The target is enterobactin synthase component D from Vibrio xiamenensis, possibly a single domain of the full protein. The binder is a nanobody, numbered sequentially along its chain.

Target sequence: MCCDAYQSLQRAAPKRKAEFVTGRLMAMKALAYIDKPTMDIEIGQHRAPIWPFGVVGSISHHSSIAMSCATLANHYCCLGLDIETVMPESQAQQIQALVCNDDELALQPSSGLSLAEFVTLLFSAKESLFKAVYPRLKRYLEFSDARLIAFNSQSLTLELVTAELRACYNVAYQTQHSSMITLVYGR

Starting nanobody: QVQLVESGGGLVQAGGSLRLSCGASGTDLGYYRVGWYRQASGKQRELVASISNRGAAKYADSVKGRFTISRDNAKNTVYLQMNSLKPEDTAVYYCKASRIHNKELHEYWGQGTQVTVSS

The predicted pose of the binder on its target:
């Protein structure tokens, strides 16, 4: 465990300490998979991980699960990963208008997903997009900065609409039991 | 600290107009979805109109064509223009601001302003 990161974590709740350690371990495994030297990844409390030169990567944790991915920067220019537990129906009803616009919500009945699953998926997909583009934009984005323009059983397409950037991104997604996993990558 | 303050309520004759204002301090409403809700005596609070942070408006069927929600982010204020008022529009009107930031829901309510429409 890195000395600087350990000092920052000493005052954190036990859950946050476990997420920090597990996320770093998964990042090190991702680096090893692409034949890069394993090394400490510097991570602040809510800052993005600092990856080695020539690498793009992402870390996500939710509940008791941690995930990471990494690739060479000459293969992909951006990468974002997110995992979410499907939210309760009442929470989905509470926040659906904050996550989704009316056109997106109109797709839910024919999507094969419940409202809770659909809102969780869009939440996660937009979070993955925000992580993927954050190094370029270096500011927080709102859910309304992205809109769903295509959707099928394995992937979806988000259009990012901001003053700095208007572009489309493919989002791969997978459902496993009560979790949604989303991945944004771009060449 | 975040505070929402409604103003512009009052007594008006049926067919008249009122403009409600929801002003915010301690936050930038430009990031928020803002809704107007109303609660008539003995009834549940109901959504009347909402406007997204990008300006998209929605209306309850009972007020479509009569009410207009708008925002002026430079003044950190959201408005509800109420035209062709009916006695059944009599209620306390509340504004609510909602946002998700860093995966956390932030919601704030105002104290309410009374609208009374006489026949």
């Amino acid at each position: 465990m890195c000395c600087d990161a350990y000092q920052s974590l000493q005052r954190a709740a036990p859950k946050r300490k476990a997420e920090f350690v597990t996320g770093r371990l998964m990042a090190m495994k991702a680096l090893a998979y692409i034949d890069k030297p394993t090394m400490d990844i510097e991570i602040g409390q809510h800052r993005a991980p600092i990856w080695p030169f020539g690498v793009v990567g992402s870390i996500s944790h939710h509940s008791s699960i941690a995930m990471s991915c990494a690739t060479l920067a000459n293969h992909y220019c951006c990468l974002g990963l997110d995992i979410e537990t499907v939210m309760p129906e009442s929470q989905a009803q509470q926040i659906q208008a904050l996550v989704c616009n009316d056109d997106e919500l109109a797709l839910q009945p024919s999507s094969g997903l419940s409202l809770a699953e659909f809102v969780t998926l869009l939440f996660s997909a937009k979070e993955s997009l925000f992580k993927a583009v954050y190094p370029r934009l270096k500011r927080y984005l709102e859910f309304s900065d992205a809109r769903l323009i295509a959707f099928n059983s394995q992937s979806l397409t988000l259009e990012l609409v901001t003053a700095e950037l208007r572009a489309c991104y493919n989002v791969a997604y997978q459902t496993q039991h009560s979790s949604m996993i989303t991945l944004v990558y771009g060449r | 600290q975040v505070q929402l303050v409604e103003s512009g309520g009052g007594l008006v004759q049926a067919g008249g107009s009122l403009r409600l204002s929801c002003g915010a301090s301690g936050t930038d409403l430009g990031y928020y979805r803002v809704g107007w809700y109303r609660q008539a005596s003995g009834k549940q609070r109901e959504l009347v109109a909402s406007i997204s942070n990008r300006g998209a408006a929605k209306y309850a069927d009972s007020v479509k064509g009569r009410f207009t929600i708008s925002r002026d982010n430079a003044k950190n204020t959201v408005y509800l223009q109420m035209n062709s008022l009916k006695p059944e529009d009599t209620a306390v009107y509340y504004c609510k601001a909602s946002r998700i930031h860093n995966k956390e829901l932030h919601e704030y309510w105002g104290q309410g302003t009374q609208v009374t429409v006489s026949s």

The site spans helices, strands and loops. It includes the target's hydrophobic I95, L98, F123 and F143, polar Y140 and S144, and acidic D82, E84, D102, E142 and D145. All structures and effects on binding here are computed, and none has been tested experimentally.

Each candidate mutates the current lead, the best design so far, and is compared with it.

## Candidate 1: position 100

Mutating I to L at position 100, in CDR3, reduces predicted binding. The isoleucine packs against the target's I95, L98, F123 and F143, whereas leucine no longer reaches I95. The two side chains are the same size, so this hydrophobic patch appears sensitive to where the branch falls.

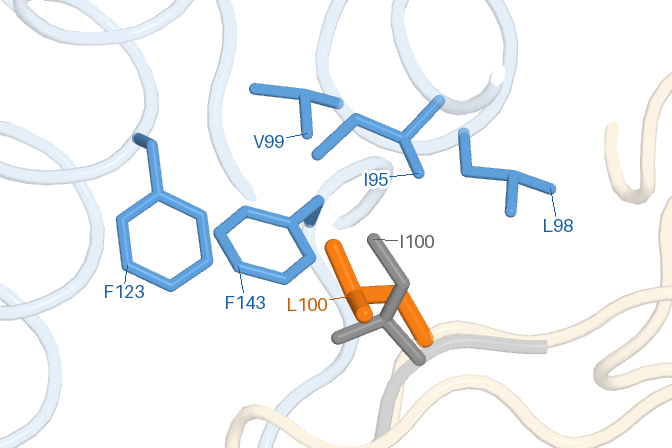
I to L at position 100, with the old side chain gray, the new one orange, and target residues including I95, L98, F123 and F143 blue. Only one of the repeated predictions is pictured each time, with dashes for its possible hydrogen bonds; the text follows the consensus of the predictions, so the two can differ.

## Candidate 2: position 53

The change from N to D at position 53, in CDR2, is predicted to favor binding. Both residues hydrogen-bond to the target's S144, so the contacts alone do not explain the gain. A charged carboxylate may accept that bond more strongly than an amide. This becomes the current lead.

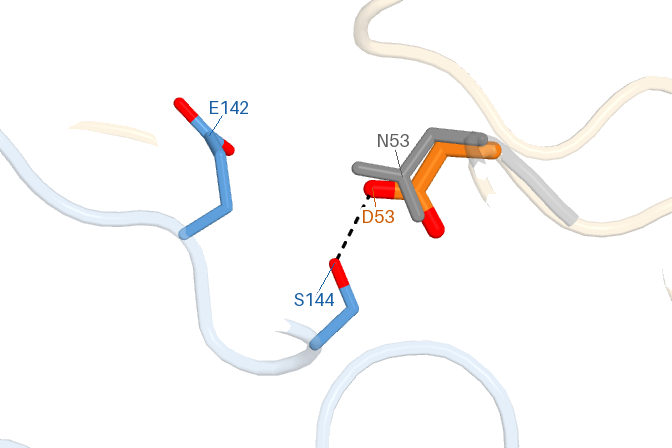
N to D at position 53, beside the target's E142 and S144.

## Candidate 3: positions 33 and 100

With R to E at position 33 and I to F at position 100, the binder loses much of its modeled affinity. No reliable bound arrangement emerges. In the lead, R33 of CDR1 lies against the target's A97 and L98, and I100 fills the hydrophobic patch. The charge reversal, the bulkier ring or both could be responsible.

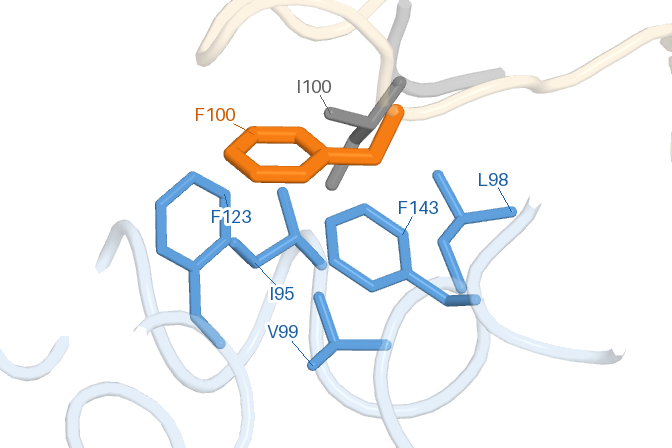
I to F at position 100, among the target's I95, L98, F123 and F143.

## Candidate 4: position 33

Changing R to Y at position 33 produces looser predicted binding. Tyrosine still rests on the target's A97 and L98, leaving no obvious lost contact. Arginine's flexible reach or its charge near an acidic site may contribute.

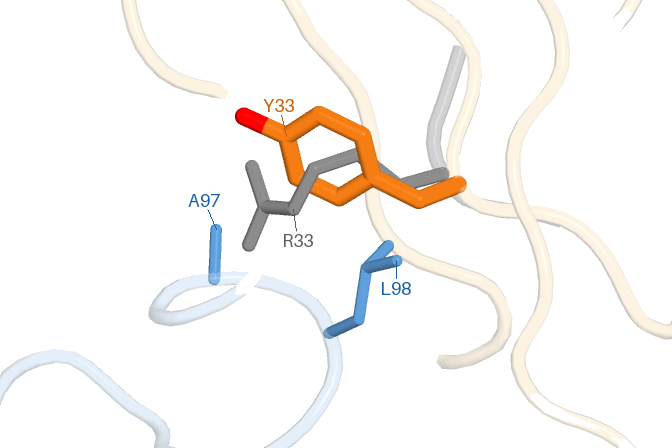
R to Y at position 33, next to the target's A97 and L98.

## Candidate 5: positions 58 and 100

Combining K to R at position 58 with I to W at position 100 gives a far worse binder in the model. The complex cannot be placed with confidence. The lead's K58, in CDR2, forms a salt bridge with the target's D102, which arginine could in principle preserve. Tryptophan crowding the hydrophobic patch is plausible, but neither mutation is tested alone.

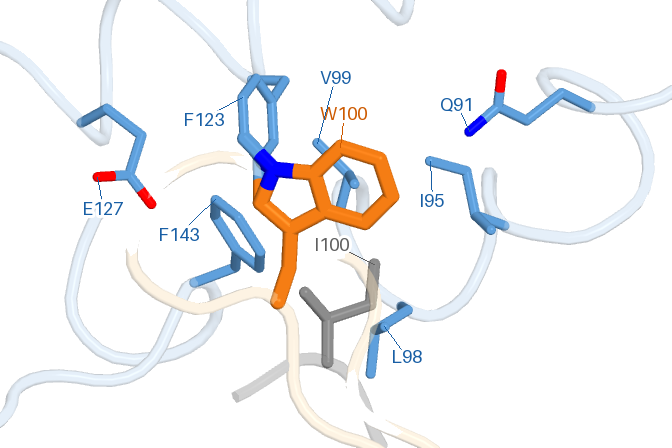
I to W at position 100, surrounded by target residues including I95, L98, F123 and F143.

## Candidate 6: positions 102 and 107

Together, N to R at position 102 and E to Q at position 107 improve predicted target engagement. Both lie in CDR3. Where asparagine only grazes the target's Y140, arginine packs against it and forms a hydrogen bond. Meanwhile, position 107 gives up its hydrogen bond to the target's Q94, and the binder's L105 stops packing on Q94.

The closer hold on Y140 may outweigh these losses, and a more positive loop may suit the acidic site. Credit belongs to the pair, which joins D53 in the current lead.

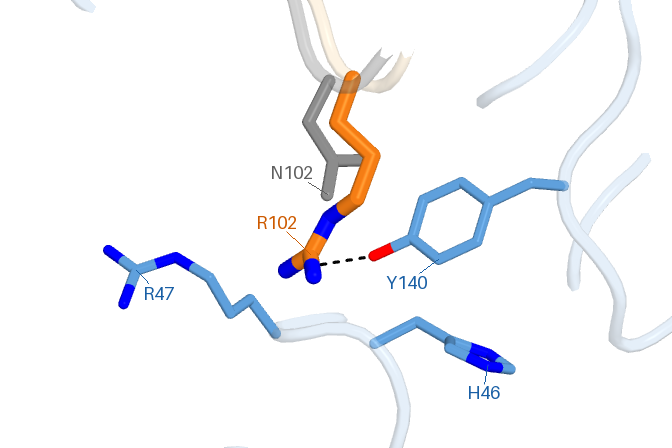
N to R at position 102, near the target's H46, R47 and Y140.

## Candidate 7: position 53

Mutating D to G at position 53 is strongly unfavorable for predicted binding. Glycine has no side chain to hydrogen-bond with the target's S144 and keeps no stable contact. Losing that bond, perhaps along with a more flexible CDR2, probably accounts for the drop.

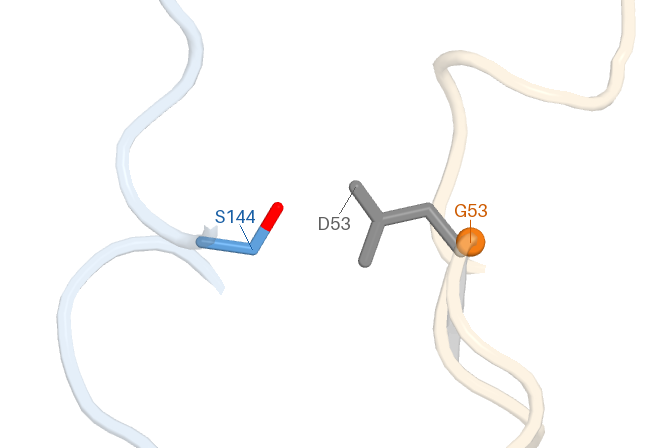
D to G at position 53, opposite the target's S144.

## Candidate 8: positions 99 and 102

After R to Y at position 99 and R to S at position 102, modeled affinity falls sharply. The binding geometry becomes uncertain. These mutations remove the side chains that form a salt bridge with the target's E142 and stack against its Y140, respectively. Their separate costs cannot be read from this pair.

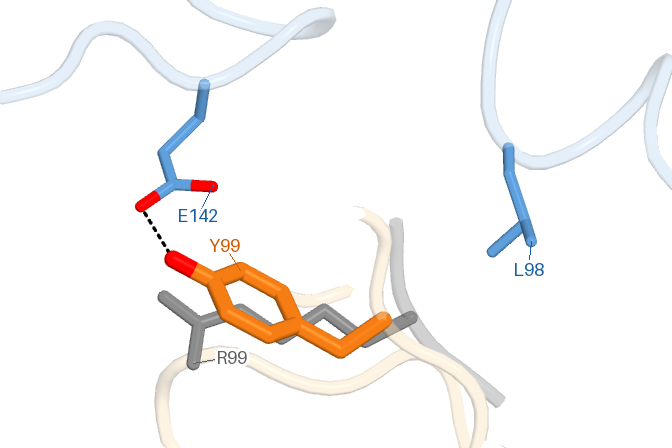
R to Y at position 99, with the target's L98 and E142.

## Candidate 9: positions 103 and 105

Introducing K to Y at position 103 and L to N at position 105 produces much looser predicted binding. The model settles on no convincing complex.

The lead's K103 forms salt bridges with the target's D82 and E84 and packs against F123 and E127, despite the like charge of nearby K131. The binder's L105 covers the target's I95. Tyrosine cannot supply the charge, and asparagine is a poor hydrophobic partner, so either could do harm.

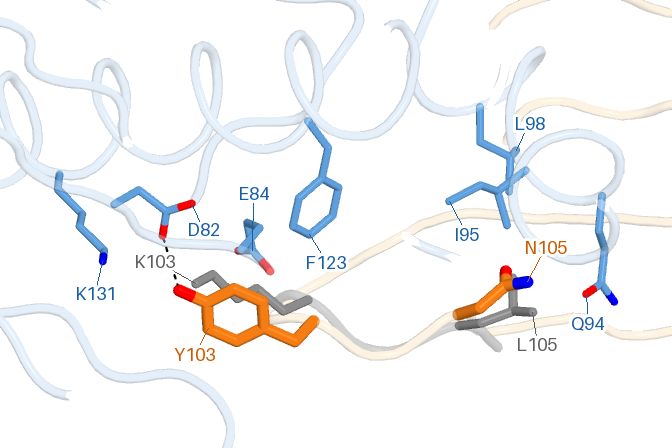
K to Y at position 103 and L to N at position 105, near the target's D82, E84, I95 and F123.

## Candidate 10: position 99

The single mutation R to I at position 99 yields a far worse predicted binder. No dependable docking arrangement remains, and isoleucine cannot replace the salt bridge to the target's E142. This suggests that the charge pair matters, and that losing it could also explain candidate 8.

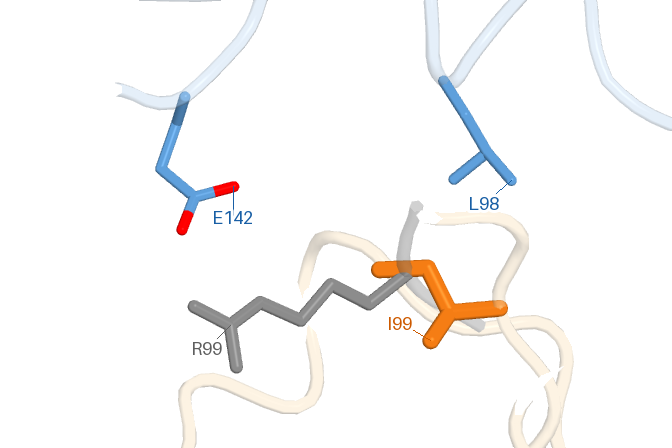
R to I at position 99, alongside the target's L98 and E142.

## Candidate 11: position 107

With Q to S at position 107, predicted engagement is comparable to that of the current lead. Glutamine only brushes the target's Q94, and serine makes no lasting contact, so there seems little to lose. The lead keeps Q107.

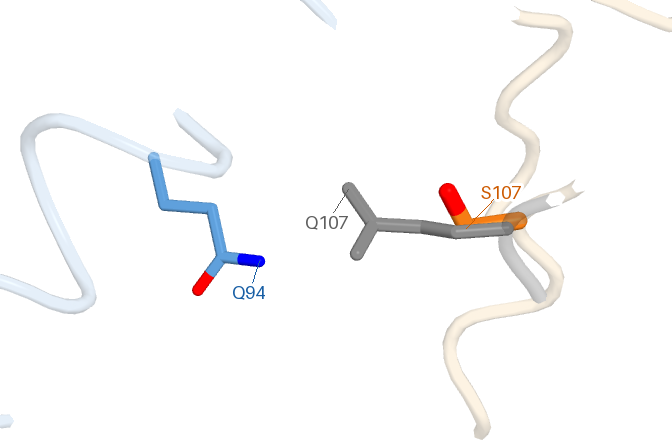
Q to S at position 107, near the target's Q94.

## Candidate 12: positions 31 and 53

The combination of Y to L at position 31 and D to N at position 53 is unfavorable for predicted binding. In CDR1, tyrosine packs against the target's E142, which leucine hardly reaches. Asparagine retains the hydrogen bond to the target's S144 but reverses the gain of candidate 2, so the cost of L31 itself is unclear.

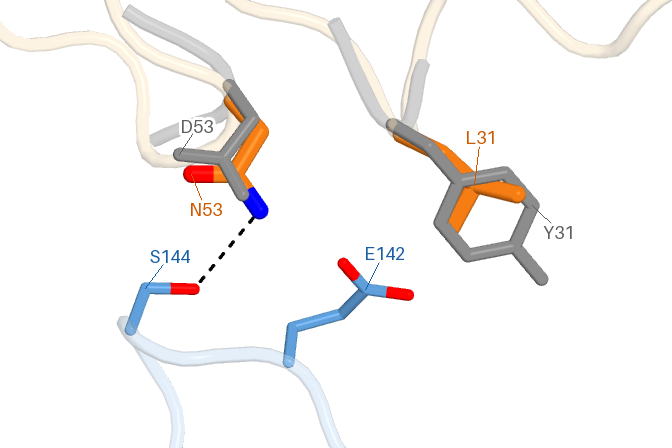
Y to L at position 31 and D to N at position 53, beside the target's E142 and S144.

## Candidate 13: positions 31 and 98

On mutating Y to W at position 31 and S to V at position 98, the binder loses considerable modeled affinity. Position 31 still packs on the target's E142, and CDR3 position 98 on the target's L98. The contacts do not explain the loss, although either larger side chain might strain the fit.

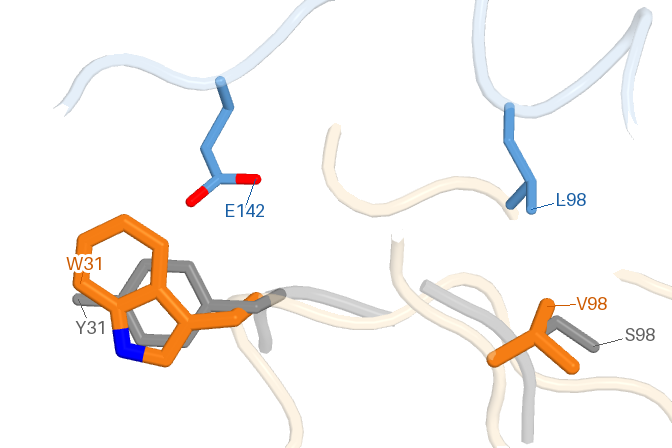
Y to W at position 31 and S to V at position 98, with the target's L98 and E142.

## Candidate 14: positions 33 and 98

Pairing R to K at position 33 with S to Y at position 98 gives much weaker predicted binding. Again the contacts persist: position 33 meets the target's A97 and L98, and position 98 meets L98. This candidate and the previous one both enlarge the binder's S98, hinting at limited room, but each carries another mutation.

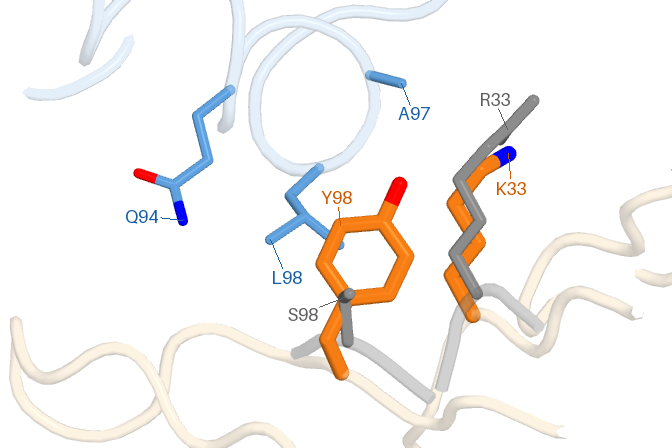
R to K at position 33 and S to Y at position 98, against the target's Q94, A97 and L98.

## Candidate 15: position 102

Changing R to H at position 102 leaves predicted binding about the same. Histidine also packs against the target's Y140, now with a hydrogen bond involving the backbone, and the binder's L105 regains contact with the target's Q94. Histidine is mostly neutral, so engaging Y140 may matter more here than a full positive charge. The lead keeps R102.

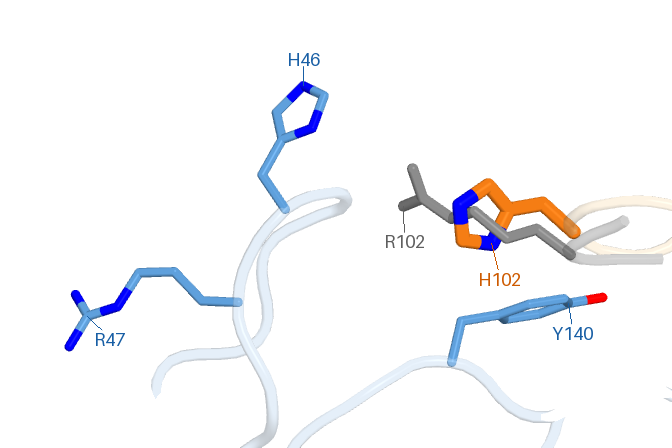
R to H at position 102, near the target's H46, R47 and Y140.

## Candidate 16: positions 100 and 105

With I to L at position 100 and L to A at position 105, predicted engagement is greatly reduced. The binder's placement becomes unreliable. Both original side chains touch the target's I95. L100 alone gave up that contact at a smaller cost in candidate 1, albeit on an earlier lead, so shortening L105 probably compounds the loss.

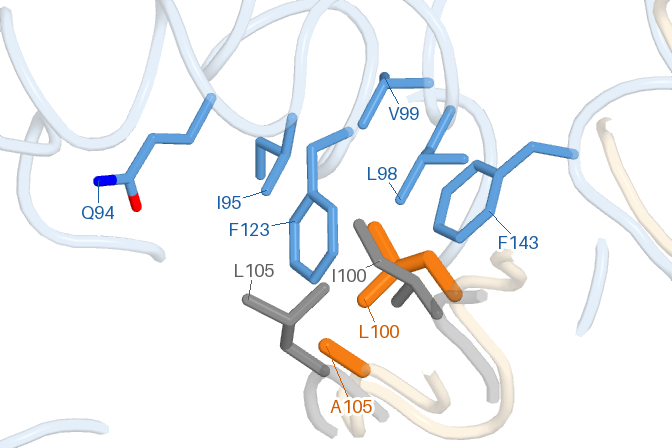
I to L at position 100 and L to A at position 105, around the target's I95, L98, F123 and F143.

## The resulting design

Candidate 6 is the best overall, carrying N to D at position 53, N to R at position 102 and E to Q at position 107. It is predicted to bind far better than the starting nanobody, with moderate confidence in the modeled interface.

Final sequence: QVQLVESGGGLVQAGGSLRLSCGASGTDLGYYRVGWYRQASGKQRELVASISDRGAAKYADSVKGRFTISRDNAKNTVYLQMNSLKPEDTAVYYCKASRIHRKELHQYWGQGTQVTVSS

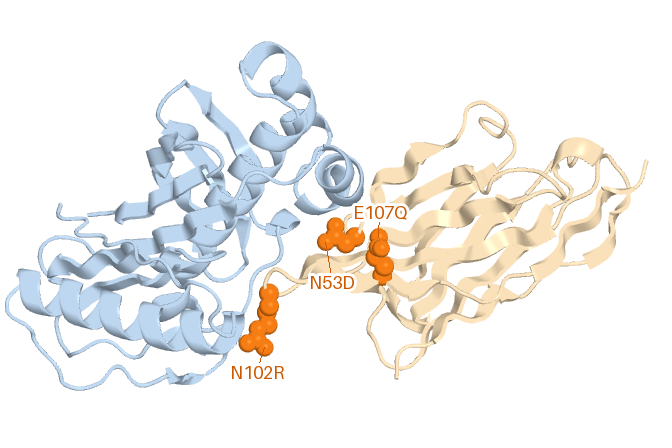
The final complex, with the target pale blue, the binder pale orange and the mutated side chains as orange spheres.

## What the target wants

The predictions favor a closely fitted hydrophobic center: the binder's I100 on the target's I95, L98, F123 and F143, with L105 also covering I95. Around it, they favor positive side chains facing target acids. R99 pairs with E142, K103 with D82 and E84, K58 with D102, and R54 with D145. Only R99 is tested alone, and R54 is never varied.

On the binder, position 53 does best with aspartate bonding to the target's S144. Position 102 accepts arginine or histidine against the target's Y140, which the binder's H101 also touches. Position 107 tolerates glutamine or serine.

The models argue against reshaping I100, removing the charge at 99, placing glycine at 53 or swapping R33 for tyrosine. Evidence from paired mutations also suggests keeping Y31, K103, L105 and a small residue at 98.